Substitutions in a nanobody designed against PqqD

The target is the bacterial pyrroloquinoline quinone biosynthesis peptide chaperone PqqD: MPDTSATWRPRLASKARLRWDNVEKRHMLVFPEAALLLNETAAEILKLCDGERTVEEIVNTLAHQFVGTDRTLMAEEVMDLLTRIRTRGLLET

The starting binder is a nanobody, numbered sequentially along its chain: QVQLVESGGGLVQAGGSLRLSCAASGFTISYSFAAWYRQAPGKEREWVAAITGSRGTTKYADSVKGRFTISRDNAKNTVYLQMNSLKPEDTAVYYCYVRDFNDYWGQGTQVTVSA

Structure prediction before any mutation:
């Protein structure tokens, strides 16, 4: 079976979008039921969830942007965040 | 609302043990990065231990390796720090940190290790 990180191209569900919140000075993930205030790592991951790149490509992008970051830990955090978003129904199927 | 409630601190003699607990509510901790930090009087807050999300990879500061163990109990939605062979220099306020979509900190629990 192909590796999910090499073949999966995550995309935010059409009902979910990223917004900048001028009050909190943070990104939020907004959907009909709620808005989730995001830390910097979560916001950067979700910006890359446009259906055009694999999870592996997302991890590579973030690892290059954040020099000195452990790539294995970054990959685990990306997959963990995507799992949480998918569980909420906020990724395209 | 996400809440972190720390417990288990106290006074202990050198060589003793304590187990700190950090109970989370408002989200499921099993996929969240969690860590313990500590701050001794007159010092900056320092990282102590971390446990990663679903894989549960653990990492430790050199000063606590072999003595401290971070763990997670998903059924209780709780992160633990088992502290063995305690030394006076471990005296500090210990803070729980959890990262879901946002960053969350507990209020801290005091650990005092007497000579």
């Amino acid at each position: 079976m192909p590796d999910t990180s090499a073949t999966w191209r995550p995309r935010l569900a059409s009902k979910a979008r990223l917004r900048w919140d001028n009050v909190e000075k943070r990104h939020m993930l907004v959907f009909p039921e709620a808005a989730l205030l995001l830390n910097e790592t979560a916001a950067e991951i979700l910006k890359l969830c446009d259906g055009e790149r694999t999870v592996e490509e997302i991890v590579n992008t973030l690892a290059h942007q954040f020099v000195g970051t452990d790539r294995t830990l970054m990959a685990e955090e990306v997959m963990d965040l995507l799992t949480r978003i998918r569980t909420r129904g906020l990724l395209e199927t | 609302q996400v809440q972190l409630v720390e417990s288990g601190g106290g006074l202990v003699q050198a060589g003793g043990s304590l187990r700190l607990s950090c109970a989370a509510s408002g989200f499921t901790i099993s996929y969240s990065f969690a860590a313990w930090y500590r701050q001794a009087p007159g010092k900056e807050r320092e990282w102590v231990a971390a446990i990663t999300g679903s894989r549960g990879t653990t990492k430790y500061a050199d000063s606590v390796k072999g003595r401290f163990t971070i763990s997670r109990d998903n059924a209780k939605n709780t992160v633990y720090l088992q502290m063995n062979s305690l030394k006076p220099e471990d005296t500090a306020v210990y803070y729980c940190y959890v990262r879901d979509f946002n960053d969350y900190w507990g209020q801290g629990t005091q650990v005092t290790v007497s000579a």

All structures and binding effects here are computed, and none has been measured.

With the starting binder as the reference, what follows from F to L at position 33, T to S at position 57 and F to W at position 101?

Result: The predicted effect is about neutral, so the reference stands. In CDR3, W101 keeps most of phenylalanine's packing, against target L36, L38, R84, I85 and R88, but loses L81. Binder S57 gains a hydrogen bond to target E76, while position 33 stays peripheral. This hydrophobic site seems to tolerate a larger ring.

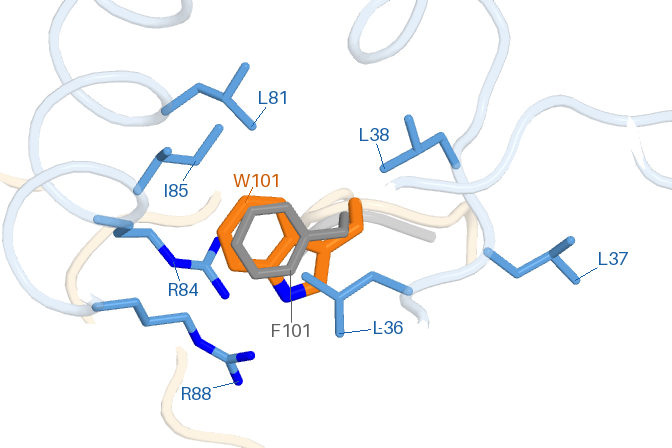
F to W at position 101 near target L36, L38, L81 and I85, with the old side chain gray, the new one orange and target residues blue. Dashes in these pictures mark polar contacts in a single prediction; the description keeps to bonds found in a majority of the models.

What does F to E at position 101 do?

Result: A large loss is predicted, and the mutant is dropped. It cannot be placed reliably on the target. A carboxylate is probably a poor replacement for a ring lying among target leucines and isoleucine, even with arginines nearby.

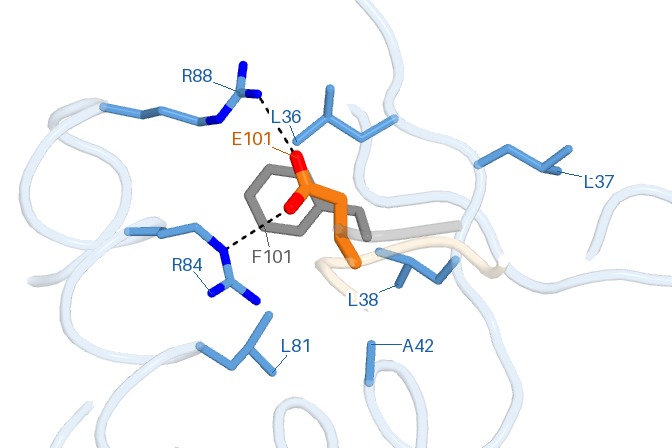
F to E at position 101, with target L36, L38, L81 and R84.

What happens with Y to V at position 31, T to Y at position 52 and D to F at position 100?

Result: The predicted effect is strongly negative, and the reference stays. There, Y31 in CDR1 rests on target T83 and R84, T52 in CDR2 hydrogen-bonds to target E76, and D100 in CDR3 forms a salt bridge with target R84. The mutant has no dependable model, and no single substitution can be blamed.

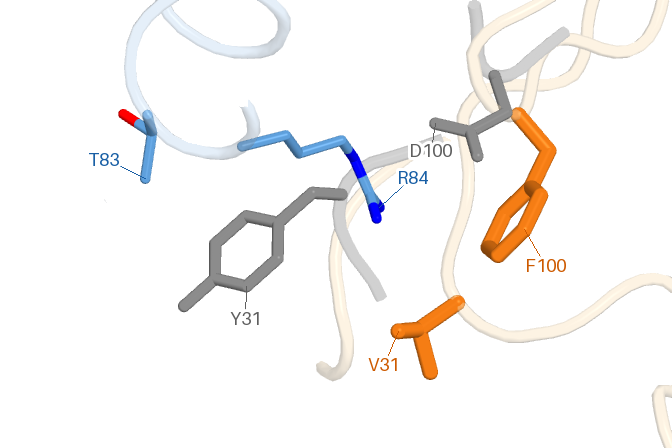
D to F at position 100 and Y to V at position 31, with target T83 and R84.

How does the binder respond to Y to H at position 31, D to S at position 100 and N to G at position 102?

Result: The set is predicted to destabilize the complex greatly and is discarded. It shrinks a ring, removes the charge paired with target R84 and deletes the amide that hydrogen-bonds to target R26. With the binding mode now uncertain, these changes cannot be weighed separately.

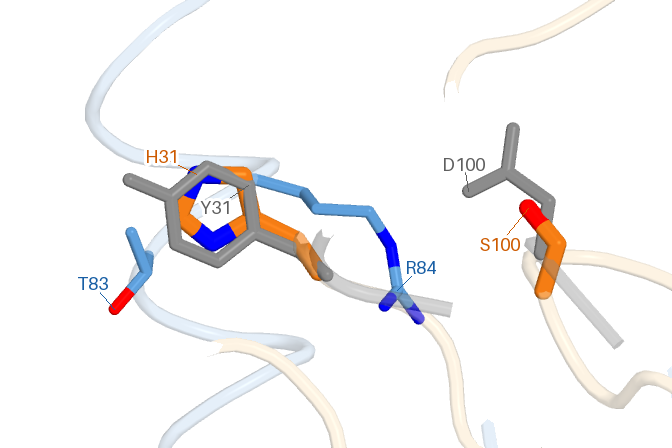
Y to H at position 31 and D to S at position 100, with target T83 and R84.

What is the effect of D to I at position 103?

Result: The prediction is a large loss, with no credible placement, so aspartate stays. Binder D103 packs against target N39 and hydrogen-bonds to it. Isoleucine's side chain cannot make that bond, which may explain the loss.

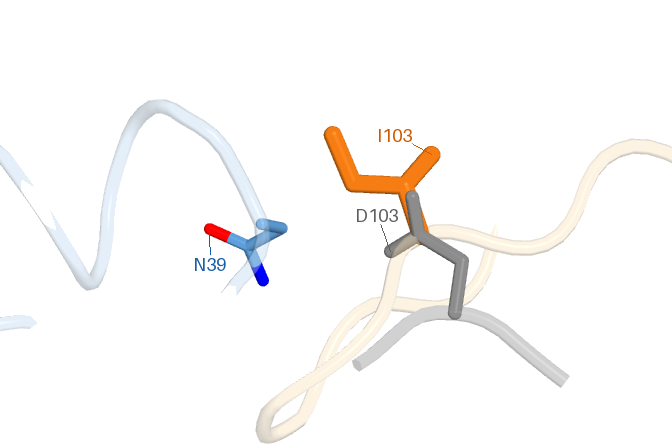
D to I at position 103, with target N39.

What about G to K at position 56, in CDR2?

Result: Essentially no change is predicted, and glycine is kept. Either residue only grazes target E76, so the added charge finds no steady partner. Neighboring contacts shift, with binder S54 trading a hydrogen bond to target D80 for one to E76.

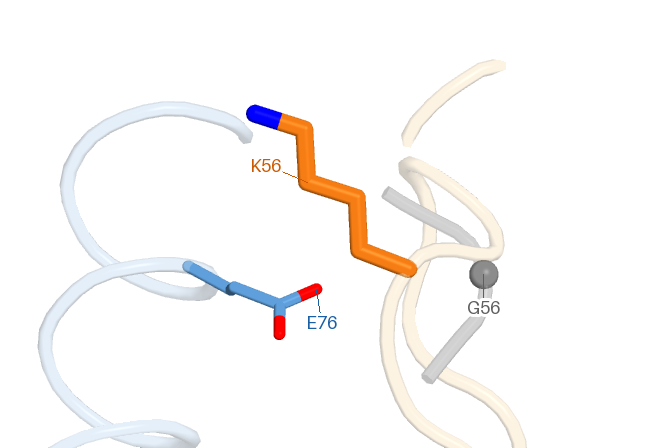
G to K at position 56 near target E76, with the old binder laid onto the new pose.

What comes of Y to H at position 31, D to N at position 100 and N to G at position 102?

Result: The predicted effect is strongly negative, and the mutant is set aside without a trustworthy model. Asparagine preserves aspartate's shape beside target R84 but lacks its charge. The substitutions at 31 and 102 recur from an earlier loss, which casts suspicion on them without isolating either.

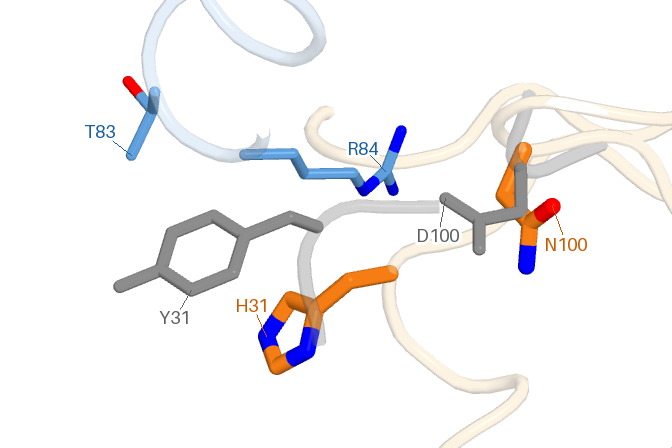
D to N at position 100 and Y to H at position 31, with target T83 and R84.

How do G to S at position 53, G to S at position 56 and D to E at position 100 fare?

Result: They are predicted to destabilize the complex and are not kept. The backbone of binder G53 normally hydrogen-bonds to target D80, and replacing glycines may restrict the turn in CDR2. Glutamate lengthens the acid facing target R84. The mutant's placement is too uncertain to show which matters.

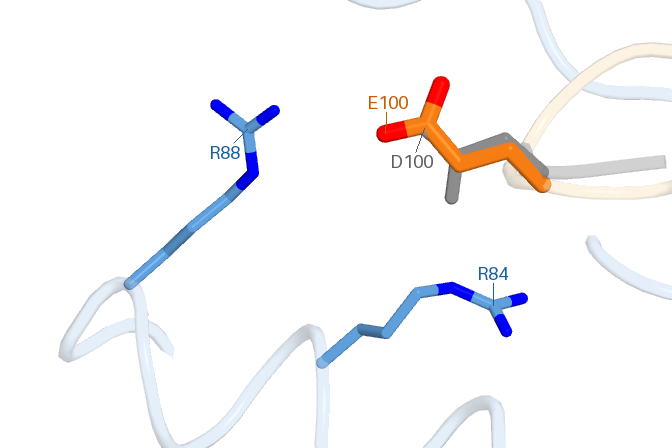
D to E at position 100, with target R84 and R88.

What does Y to R at position 31 do?

Result: The predicted effect is negligible, and tyrosine stays. Arginine gives up the ring's packing against target T83 and R84 but keeps the backbone hydrogen bond to R84, which may be enough in this setting.

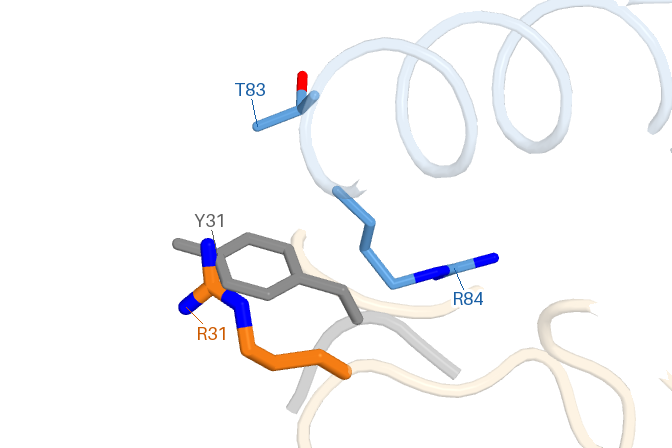
Y to R at position 31, with target T83 and R84.

What happens with D to S at position 100 alone?

Result: A gain is predicted, and this mutant becomes the reference. Serine loses both the salt bridge and the backbone hydrogen bond to target R84, and only brushes that residue and N39. The contacts do not explain the gain. The earlier loss involving S100 therefore seems to depend on its companion substitutions.

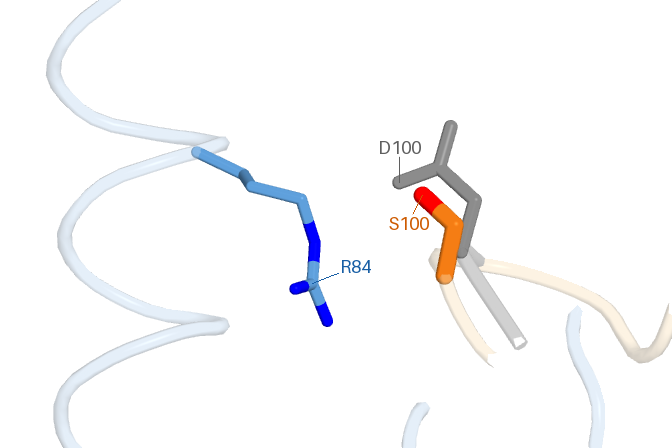
D to S at position 100, with target R84.

With S100 in place, what is the effect of Y to R at position 31?

Result: The predicted effect is negative, so tyrosine is retained. In this reference, Y31 packs against target D80 and T83, with a backbone hydrogen bond to R84. Arginine holds none of these firmly, and new contacts elsewhere apparently do not compensate. A substitution's cost can depend on the surrounding sequence.

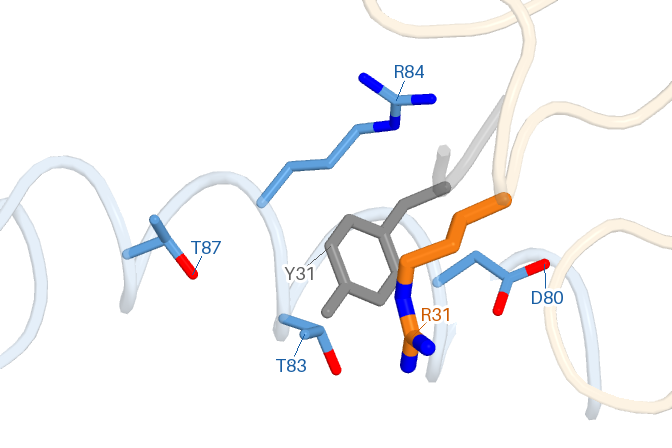
Y to R at position 31, with target D80, T83 and R84.

What about T to N at position 52?

Result: This is predicted to destabilize the complex severely, leaving no reliable arrangement, and threonine stays. Binder T52 both packs against and hydrogen-bonds to target E76. Asparagine is also polar, but its longer, flat amide may not fit the same spot.

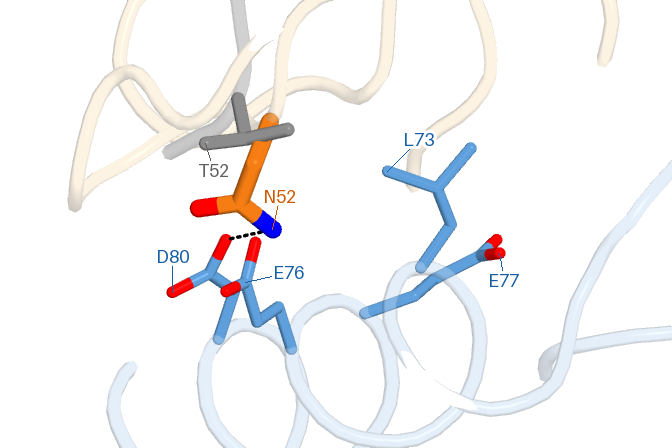
T to N at position 52, with target L73, E76, E77 and D80.

What follows from R to N at position 55?

Result: The mutant shows a predicted loss and is dropped. Binder R55 lies against target E76 and makes a backbone hydrogen bond to it. Asparagine barely reaches E76, and binder T52 loses its bond there too. A long, positive side chain probably suits this acidic helix better.

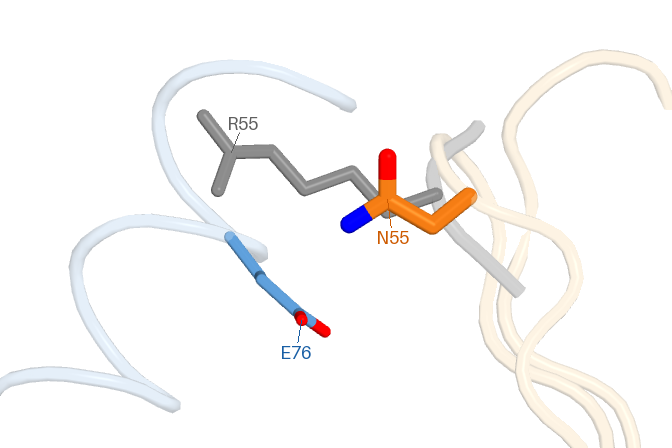
R to N at position 55, with target E76.

How does N to R at position 102 fare?

Result: The predicted effect is strongly negative, and asparagine remains. Binder N102 hydrogen-bonds to target R26, so arginine would plausibly bring crowding and charge repulsion. No convincing model emerges to check this.

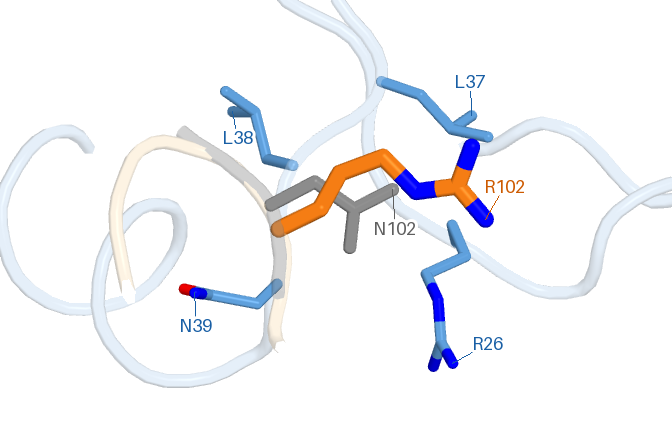
N to R at position 102, with target R26, L37, L38 and N39.

What does R to K at position 99, in CDR3, do?

Result: It is predicted to stabilize the complex, and the reference now carries K99 and S100. Lysine keeps the salt bridge to target E77, adds packing against E77 and T41, and hydrogen-bonds to T41. Its smaller charged tip probably fits between them better.

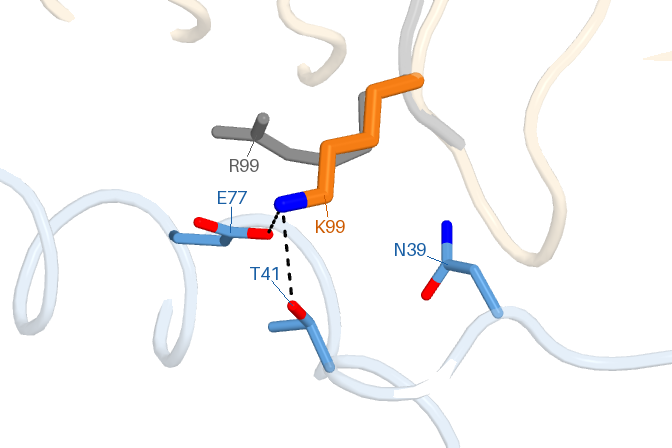
R to K at position 99, with target N39, T41 and E77.

What is the effect of S to N at position 100?

Result: A large loss is predicted, so serine stays. In this reference, S100 hydrogen-bonds to target R84 and, through the backbone, to N39. Asparagine keeps only the N39 bond, while binder G53 and S54 lose backbone bonds to target E76. The amide may shift the binder's seating, although new bonds form elsewhere.

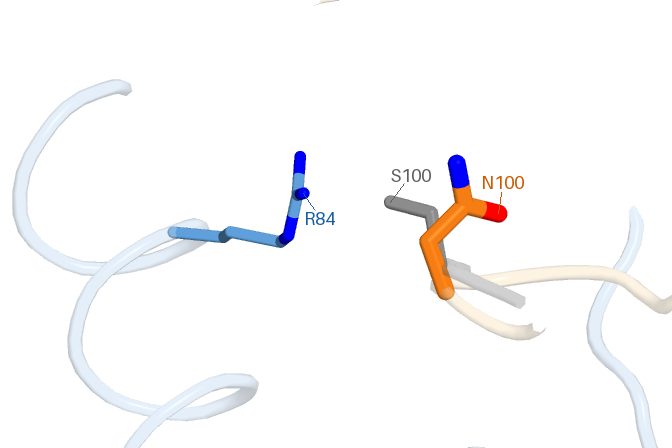
S to N at position 100, with target R84.

What comes of S to L at position 54?

Result: The predicted effect is negative, and the mutant is not kept. Leucine retains the backbone hydrogen bond to target D80 but loses the hydroxyl's bond to it and the backbone bond to E76. A small hydrogen-bond donor likely suits these carboxylates better than a hydrophobic group.

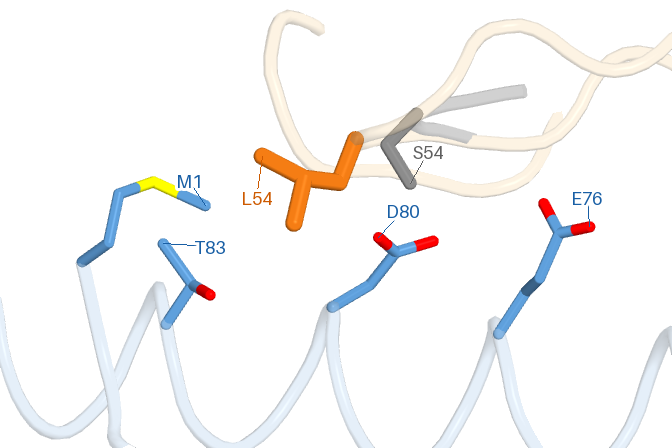
S to L at position 54, with target E76, D80 and T83.

What happens with S to T at position 32, F to V at position 33 and S to E at position 100?

Result: The prediction is a large gain, making this mutant the reference. Binder T32 packs against target R84, which serine only skimmed. Binder E100 also packs there and makes backbone hydrogen bonds to target N39 and R84, though no salt bridge appears. Position 33 has no steady contact before or after. Closer packing around R84 may be responsible, but the credit belongs to the whole set.

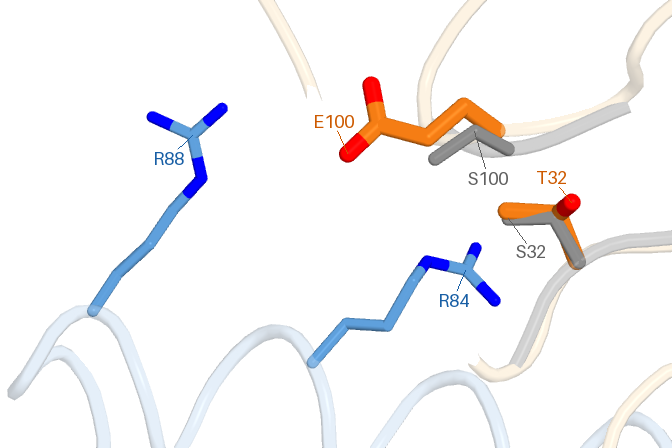
S to E at position 100 and S to T at position 32, with target R84 and R88.

How does the binder respond to S to T at position 54, F to S at position 101 and N to Q at position 102?

Result: They are predicted to destabilize the complex greatly, and the reference stands. The mutant's position on the target is unresolved. Removing the ring from the hydrophobic site is a likely cause, but the substitutions also alter binder S54 at target D80 and binder N102 at target R26, L37 and N39.

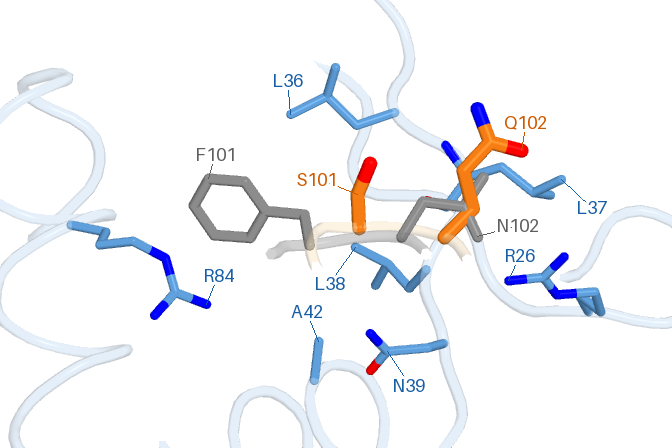
F to S at position 101 and N to Q at position 102 near target R26, L36, L38 and N39, with the mutant laid onto the earlier design's pose.

The best design carries T32, V33, K99 and E100, with a confidently modelled interface and a large predicted gain over the start: QVQLVESGGGLVQAGGSLRLSCAASGFTISYTVAAWYRQAPGKEREWVAAITGSRGTTKYADSVKGRFTISRDNAKNTVYLQMNSLKPEDTAVYYCYVKEFNDYWGQGTQVTVSA

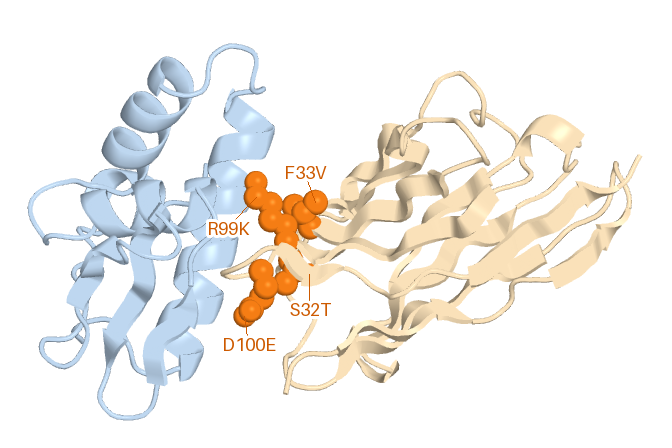
The final complex, with the target pale blue, the binder pale orange and side chains that differ from the start as orange spheres.

Against PqqD, the predictions favor an aromatic residue at binder position 101, packed among target L36, L38, L81 and I85. Beside it, they favor polar N102 and D103 for target R26 and N39, and lysine at 99 for target T41 and E77. Along the helix bearing target E76 and D80, they favor small hydroxyl side chains at binder positions 52 and 54, with arginine at 55. Around target R84, they favor binder Y31 and the combination of T32 and E100, tested together with V33. A salt bridge from position 100 appears unnecessary.

The predictions argue against an acid at binder position 101, arginine at 102, hydrophobic replacements at 54 or 103, and asparagine at 52, 55 or 100.